# A nanobody against a Nocardia SseB-domain protein

## The starting interface

The starting design was a 112-residue nanobody (VHH) set against an SseB N-terminal domain-containing protein from Nocardia.

Target: MSDTDGRDTLRSEIHAFYAGFGQPEALQAAFRQAALFVPVTDEERVTISHLGGIDWLCAFTSIEEYARFMMTRGYLTEGGIEAEREYRYHTLSGWRLLDYAESRDQPTGVAVDIIGSTPMAFPPEVTE

Starting binder: EVQLVESGGGLVQAGGSLRLSCVASGINIGNNMMAWYRQPPGNERDWVATIAGGSTLYADSVKGRFTVSRDNAKNTLYLQMNSLEPEDTATYYCWDFRHMIWGQGTLVTVSS

All structures and outcomes here were computed, and no affinity was measured. Numbering runs sequentially along each chain, without an antibody scheme.

The binder's CDR2 loop lay along target Phe17 and Tyr18, hydrogen bonding backbone to backbone. In CDR1, Met33 rested on target Met120 and Ala121. CDR3 met target Leu51, Gly52, Trp56 and the region from Ala111 to Ala121, while the framework reached target Ile54, Pro107 and Pro123.

Each step made swaps in the parent, meaning the best binder so far.

## CDR2 and CDR3

Step 1 was Thr56Ala, at a CDR2 residue that only grazed target Phe17 and Pro24. One would expect this variant to bind more tightly than the start, and it became the parent. Alanine grazed the same residues, and binder Phe97 lost contact with target Pro119. These contacts do not explain the gain.

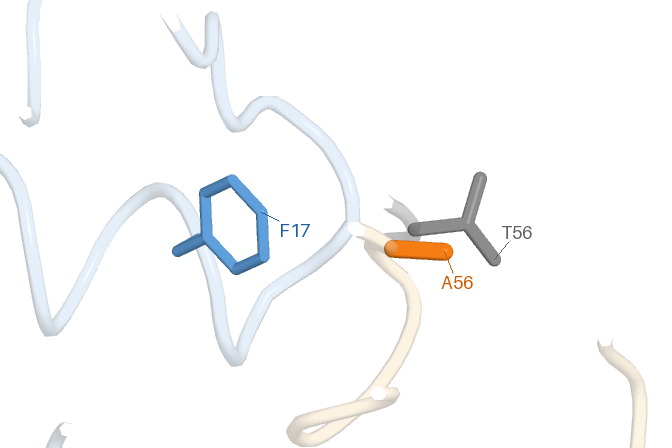
Thr56Ala beside target Phe17, with the old side chain gray, the new one orange and the target blue. These views use one predicted model apiece and draw its polar contacts as dashes; the discussion ignores those that don't recur across predictions.

Step 2 was Gly54Asn/Ser55Gly/Phe97Tyr/Met100Ile. Gly54 had hydrogen bonded to target Tyr18 and Ser55 to target Phe17 and Gly22, while Phe97 lay on target Trp56 and Ala121, and Met100 on target Leu51. The variant likely ranked above the parent, so all four swaps were kept. The backbone-to-backbone bonds survived, the serine's other contacts vanished, Tyr97 packed as before, and Ile100 brushed target Gly52. No single swap can take the credit.

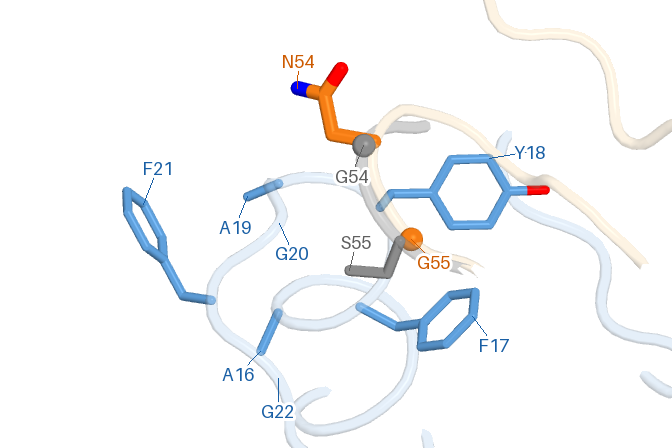
Ser55Gly and Gly54Asn beside target Ala16 through Gly22.

Step 3 was Thr50Glu/Gly55Pro/Ala59Pro/Tyr97Glu. Thr50 had grazed target Pro123, Gly55 bonded to target Phe17, Ala59 had no steady partner, and Tyr97 lay on target Trp56 and Ala121. According to the prediction, the variant was far worse at holding the target. No reliable pose emerged. Proline may have distorted CDR2, or glutamate may have suited the nonpolar surface poorly.

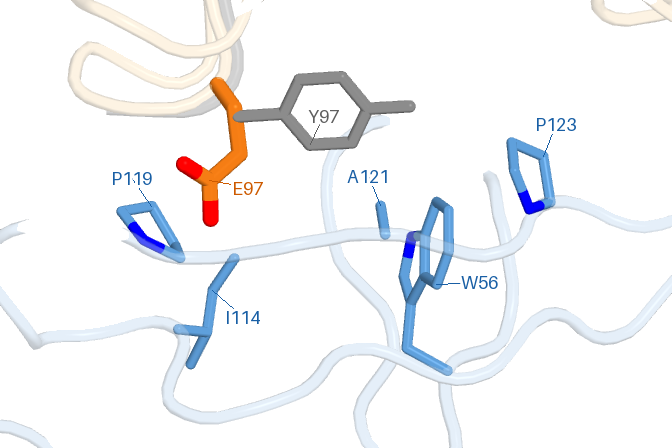
Tyr97Glu overlaid on the parent's pose, near target Trp56 and Ala121.

Step 4 was Gly53Thr/Leu57Ile/Ala59Ser/Tyr97Trp. Gly53 had brushed target Tyr18, Leu57 covered target Phe17 and Pro24, Ala59 was free, and Tyr97 met target Trp56 and Ala121. Against the parent, predicted affinity fell sharply. The binder's placement was uncertain, so crowding by the added branches or larger ring is only a guess.

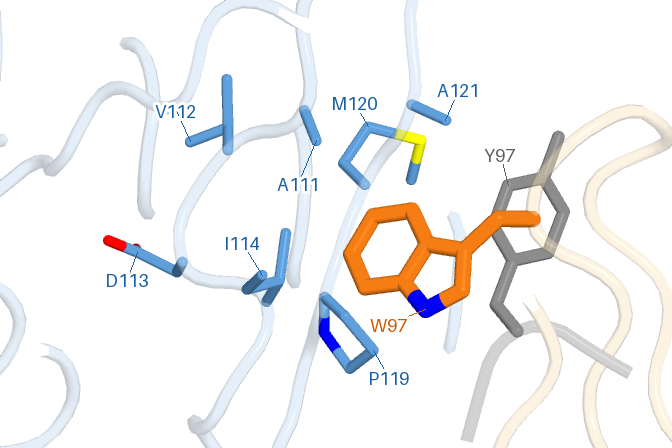
Tyr97Trp near target Ile114, Pro119 and Ala121.

## Across the three loops

Step 5 was Met33Lys/Asn54Ala/Ala59Asp/Ile100Arg. Met33 had covered target Pro119, Met120 and Ala121, Asn54 bonded to target Tyr18, Ala59 was free, and Ile100 grazed target Gly52. The substitutions greatly reduced predicted affinity and left no dependable pose. Burying lysine's charge on methionine's nonpolar patch is one possible cause.

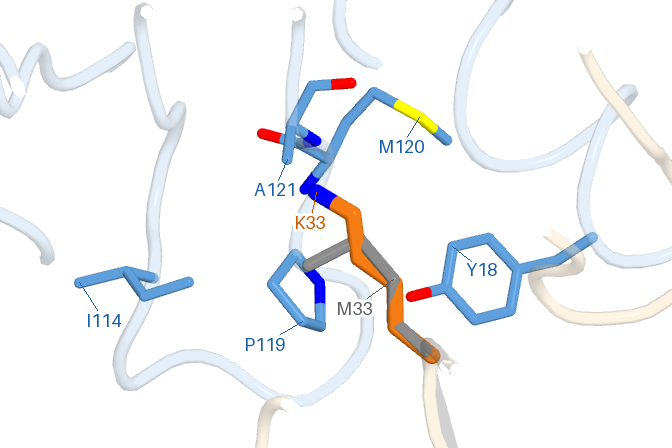
Met33Lys overlaid on the parent's pose, near target Pro119, Met120 and Ala121.

Step 6 was Asn54Trp/Ala59Arg/Trp95His/Arg98Tyr. Asn54 had bonded to target Tyr18, Ala59 was free, Trp95 lay on target Gly52, and Arg98 skimmed target Gly116 and Ser117. The result was modelled as a much looser binder, without a settled position. Histidine may have covered the target glycine less well, but the swaps cannot be separated.

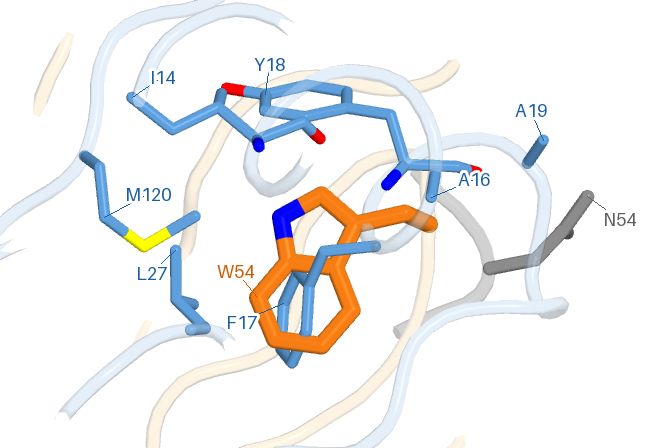
Asn54Trp overlaid on the parent's pose, near target Phe17, Tyr18 and Ala19.

Step 7 was Asn54Lys/Gly55Pro/Ala56Thr/Trp95Tyr. Asn54 and Gly55 had bonded to target Tyr18 and Phe17, Ala56 grazed target Phe17 and Pro24, and Trp95 covered target Gly52. One would expect far weaker binding from this variant, whose pose was unresolved. Proline, with its rigid backbone and no amide hydrogen, was again a suspect.

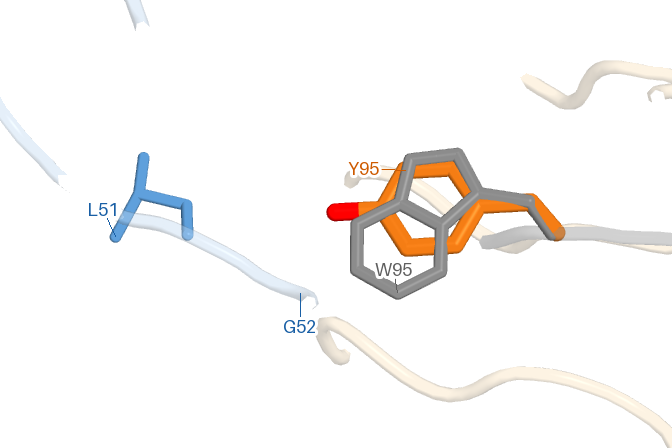
Trp95Tyr overlaid on the parent's pose, near target Leu51 and Gly52.

## Around target Trp56 and Ala121

Step 8 was Tyr97Val, replacing the ring on target Trp56 and Ala121. The variant likely ranked far below the parent. Valine touched target Ile114 and Pro119 instead. Binder Trp95 shifted from target Gly52 to Trp56, and binder Trp102 lost its hydrogen bond to that glycine. New contacts from binder Arg45 to target Gly52 and binder Arg98 to target Gly116 evidently did not compensate. The ring probably helped position its neighbours.

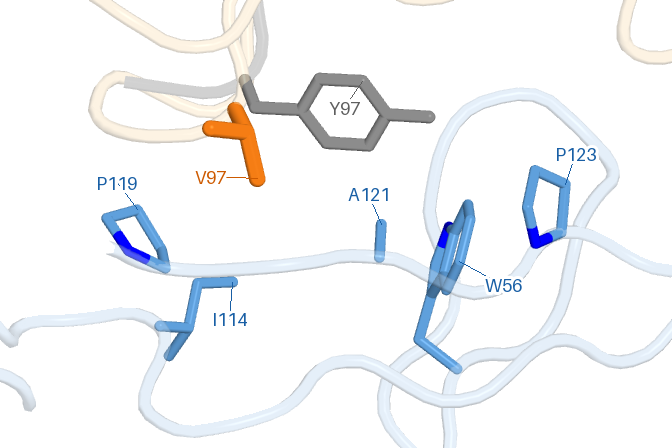
Tyr97Val among target Trp56, Ile114, Pro119 and Ala121.

Step 9 was Asn31Ser/Gly53Ala/Gly55Trp/Tyr97Phe. Asn31 and Gly53 had brushed target Tyr18, Gly55 bonded to target Phe17, and Tyr97 met target Trp56 and Ala121. The prediction made this binder much worse at holding the target, with no trustworthy pose. Phe97 had been accommodated in earlier designs, so added bulk in CDR2 seems the likelier cause.

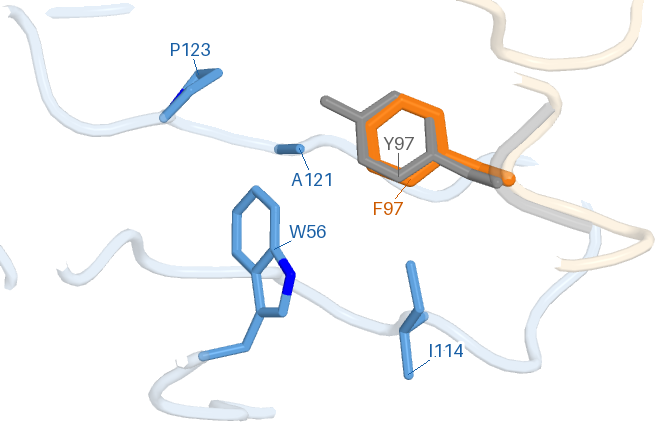
Tyr97Phe overlaid on the parent's pose, near target Trp56 and Ala121.

Step 10 was Asn31Asp/Asn54Asp/Tyr58Ala/Tyr97Arg. Asn31 had grazed target Tyr18 and Asn54 bonded to it, Tyr58 had no steady partner, and Tyr97 lay on target Trp56 and Ala121. Computed affinity dropped far below baseline, and no clear pose formed. The new charges may have been costly against these uncharged residues.

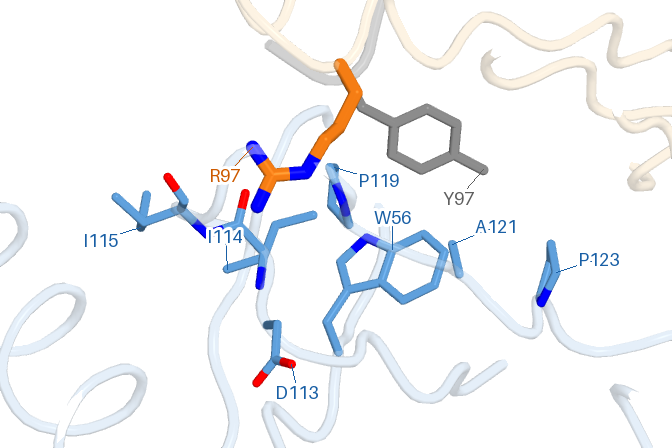
Tyr97Arg overlaid on the parent's pose, near target Trp56, Ile114 and Ala121.

Step 11 was Met33Trp, at the residue covering target Pro119, Met120 and Ala121. The substitution greatly reduced predicted affinity, and the binder could not be placed reliably. A broad, rigid ring probably did not fit where flexible methionine had.

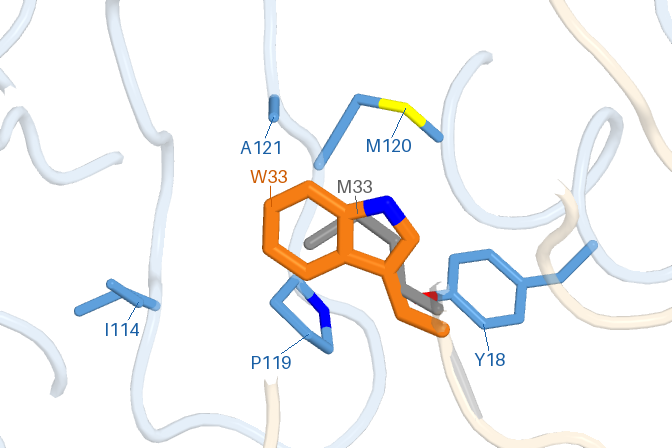
Met33Trp near target Pro119, Met120 and Ala121.

## From target Tyr18 to Gly52 and Met120

Step 12 was Asn54Leu, at the residue bonded through its backbone to target Tyr18. The result was modelled as a tighter binder and became the parent. Leucine kept the bond and added packing on target Ala19 and Gly20, which probably accounts for the gain.

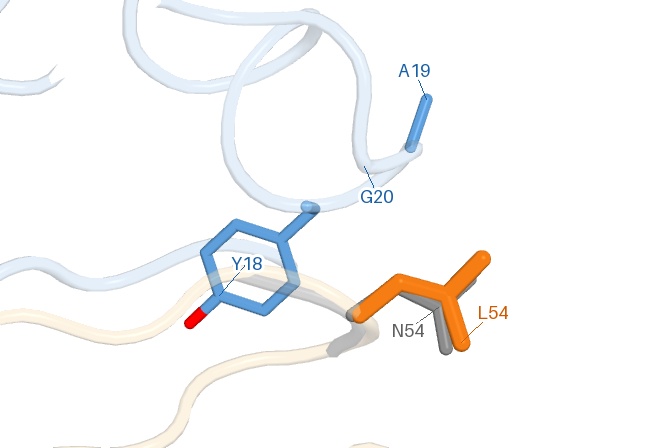
Asn54Leu beside target Tyr18, Ala19 and Gly20.

Step 13 was Trp95Arg, replacing the ring over target Gly52. One would expect this variant to bind far more weakly, and it had no convincing pose. Glycine leaves the backbone exposed, and a flat ring probably covered it better than a charged, flexible chain.

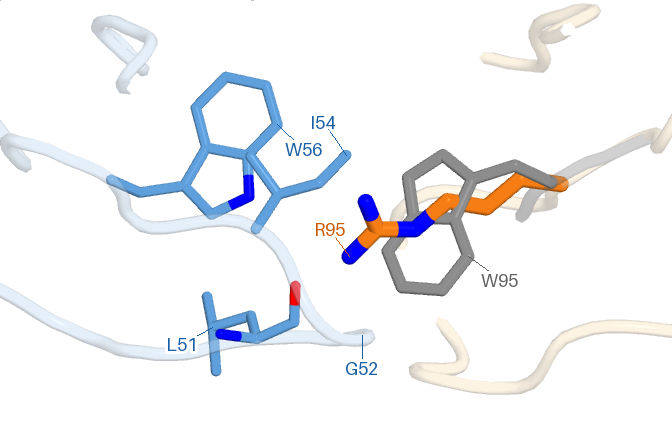
Trp95Arg overlaid on the parent's pose, near target Leu51, Gly52, Ile54 and Trp56.

Step 14 was Met33Ser, again at the contact with target Pro119, Met120 and Ala121. The variant likely ranked far below the parent, with its placement uncertain. Serine was probably too short and polar. Taken with the tryptophan result, this suggests a site needing nonpolar bulk of a particular size.

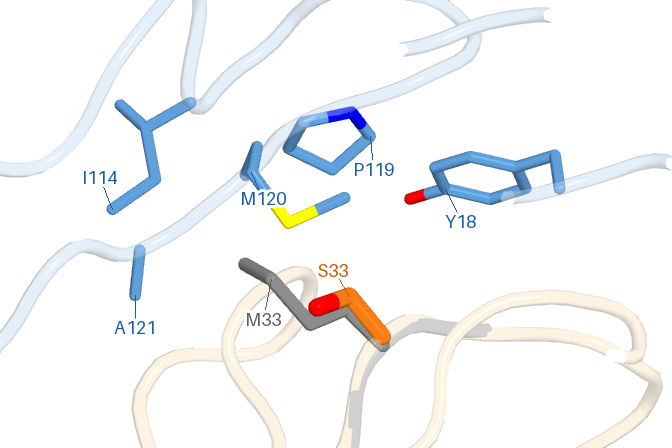
Met33Ser near target Pro119, Met120 and Ala121.

Step 15 was Gly55Leu, at the backbone bond to target Phe17. According to the prediction, the binder held the target far less well, and no reliable pose remained. Serine and glycine had both fitted here, so the loop probably had room only for a small residue.

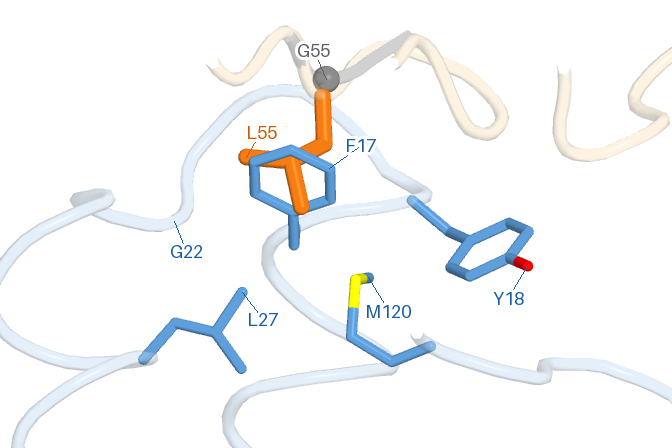
Gly55Leu overlaid on the parent's pose, near target Phe17, Tyr18 and Gly22.

Step 16 was Leu54Asp, at the residue bonded to target Tyr18 and packed on target Ala19 and Gly20. Predicted affinity fell far below the parent's. The bond persisted but the packing disappeared. Asparagine had also lacked that packing, so aspartate's charge, held close to the target, may have added a penalty.

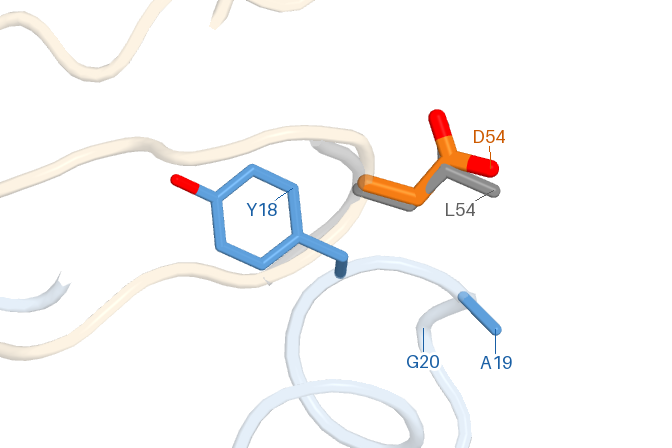
Leu54Asp beside target Tyr18, Ala19 and Gly20.

## CDR3 and the other loops

Step 17 was Met33Trp/Leu54Asn/Tyr97Lys/Arg98Tyr. Met33 had covered target Pro119 through Ala121, Leu54 met target Tyr18 through Gly20, Tyr97 lay on target Trp56 and Ala121, and Arg98 bonded to the backbone of target Gly116. The substitutions sharply reduced predicted affinity and left the pose unresolved. Met33Trp alone had done likewise, so it may have been sufficient.

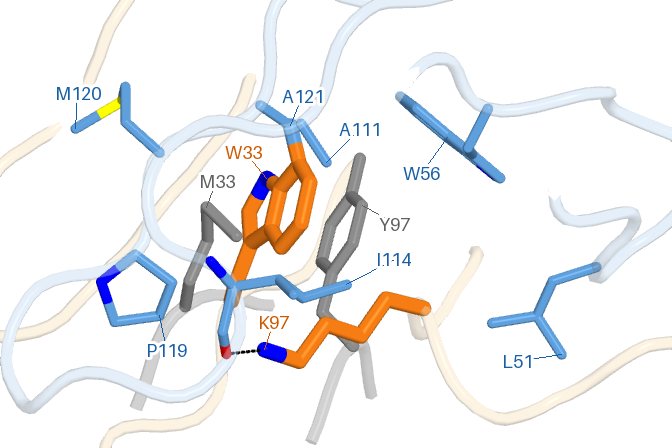
Met33Trp and Tyr97Lys near target Trp56, Ile114 and Pro119 through Ala121.

Step 18 was Ile100Pro, at a residue that in this parent rested on target Leu51. The result was modelled as a looser binder. Proline kept that contact, but binder Trp95 moved from target Gly52 to Trp56, as it had with Tyr97Val. Proline may have reshaped CDR3.

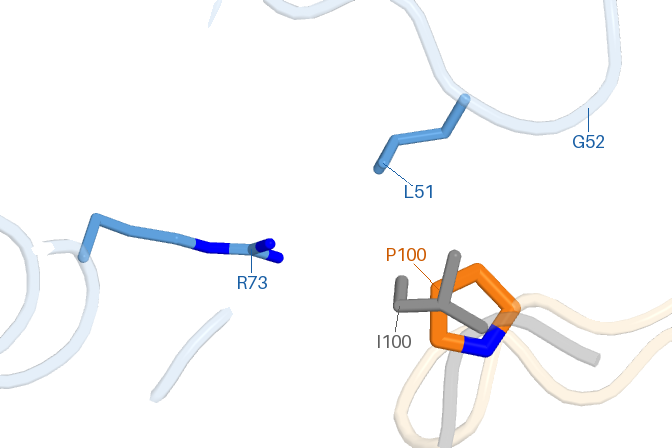
Ile100Pro near target Leu51, Gly52 and Arg73.

Step 19 was Leu54Arg, again at the contact with target Tyr18, Ala19 and Gly20. One would expect about equally tight binding, and the parent was retained. Arginine kept the backbone bond and the packing on target Ala19, though not Gly20, while binder Glu44 lost contact with target Pro107. Its long carbon chain probably stood in for leucine while holding the charge clear.

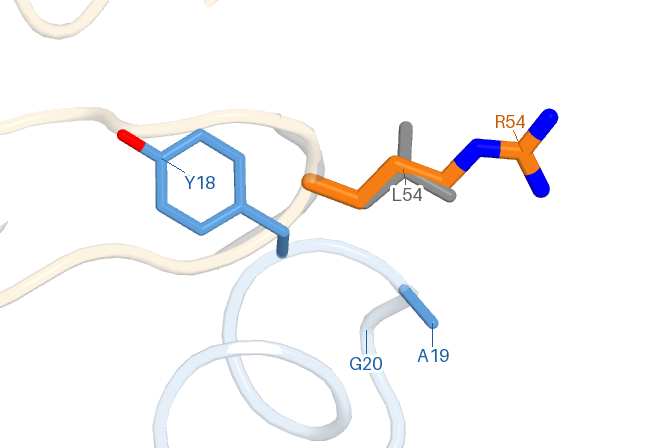
Leu54Arg beside target Tyr18, Ala19 and Gly20.

## What this target wants

The best design came from step 12 and carried Gly54Leu/Ser55Gly/Thr56Ala/Phe97Tyr/Met100Ile. It had a confidently modelled interface and was predicted to bind far better than the start.

Final binder: EVQLVESGGGLVQAGGSLRLSCVASGINIGNNMMAWYRQPPGNERDWVATIAGLGALYADSVKGRFTVSRDNAKNTLYLQMNSLEPEDTATYYCWDYRHIIWGQGTLVTVSS

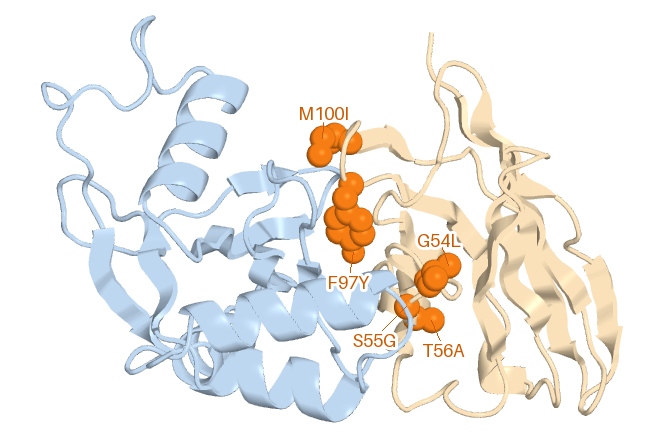
The final complex, with the target pale blue, the binder pale orange and side chains changed from the start as orange spheres.

The predictions favor backbone pairing between CDR2 and target Phe17 and Tyr18, with a small residue at binder position 55 and alanine over threonine at 56. Position 54 needs enough carbon chain to reach target Ala19, as leucine and arginine had.

They also favor binder Met33 on target Pro119 through Ala121, Trp95 over target Gly52, and a tyrosine or phenylalanine ring at 97 against target Trp56 and Ala121. Binder Leu57, Ile100 and Trp102 support the interface on target Phe17, Leu51 and Ile54, respectively.

The predicted liabilities in the binder are tryptophan or serine at 33, aspartate at 54, bulk at 55, arginine at 95, valine at 97 and proline at 100.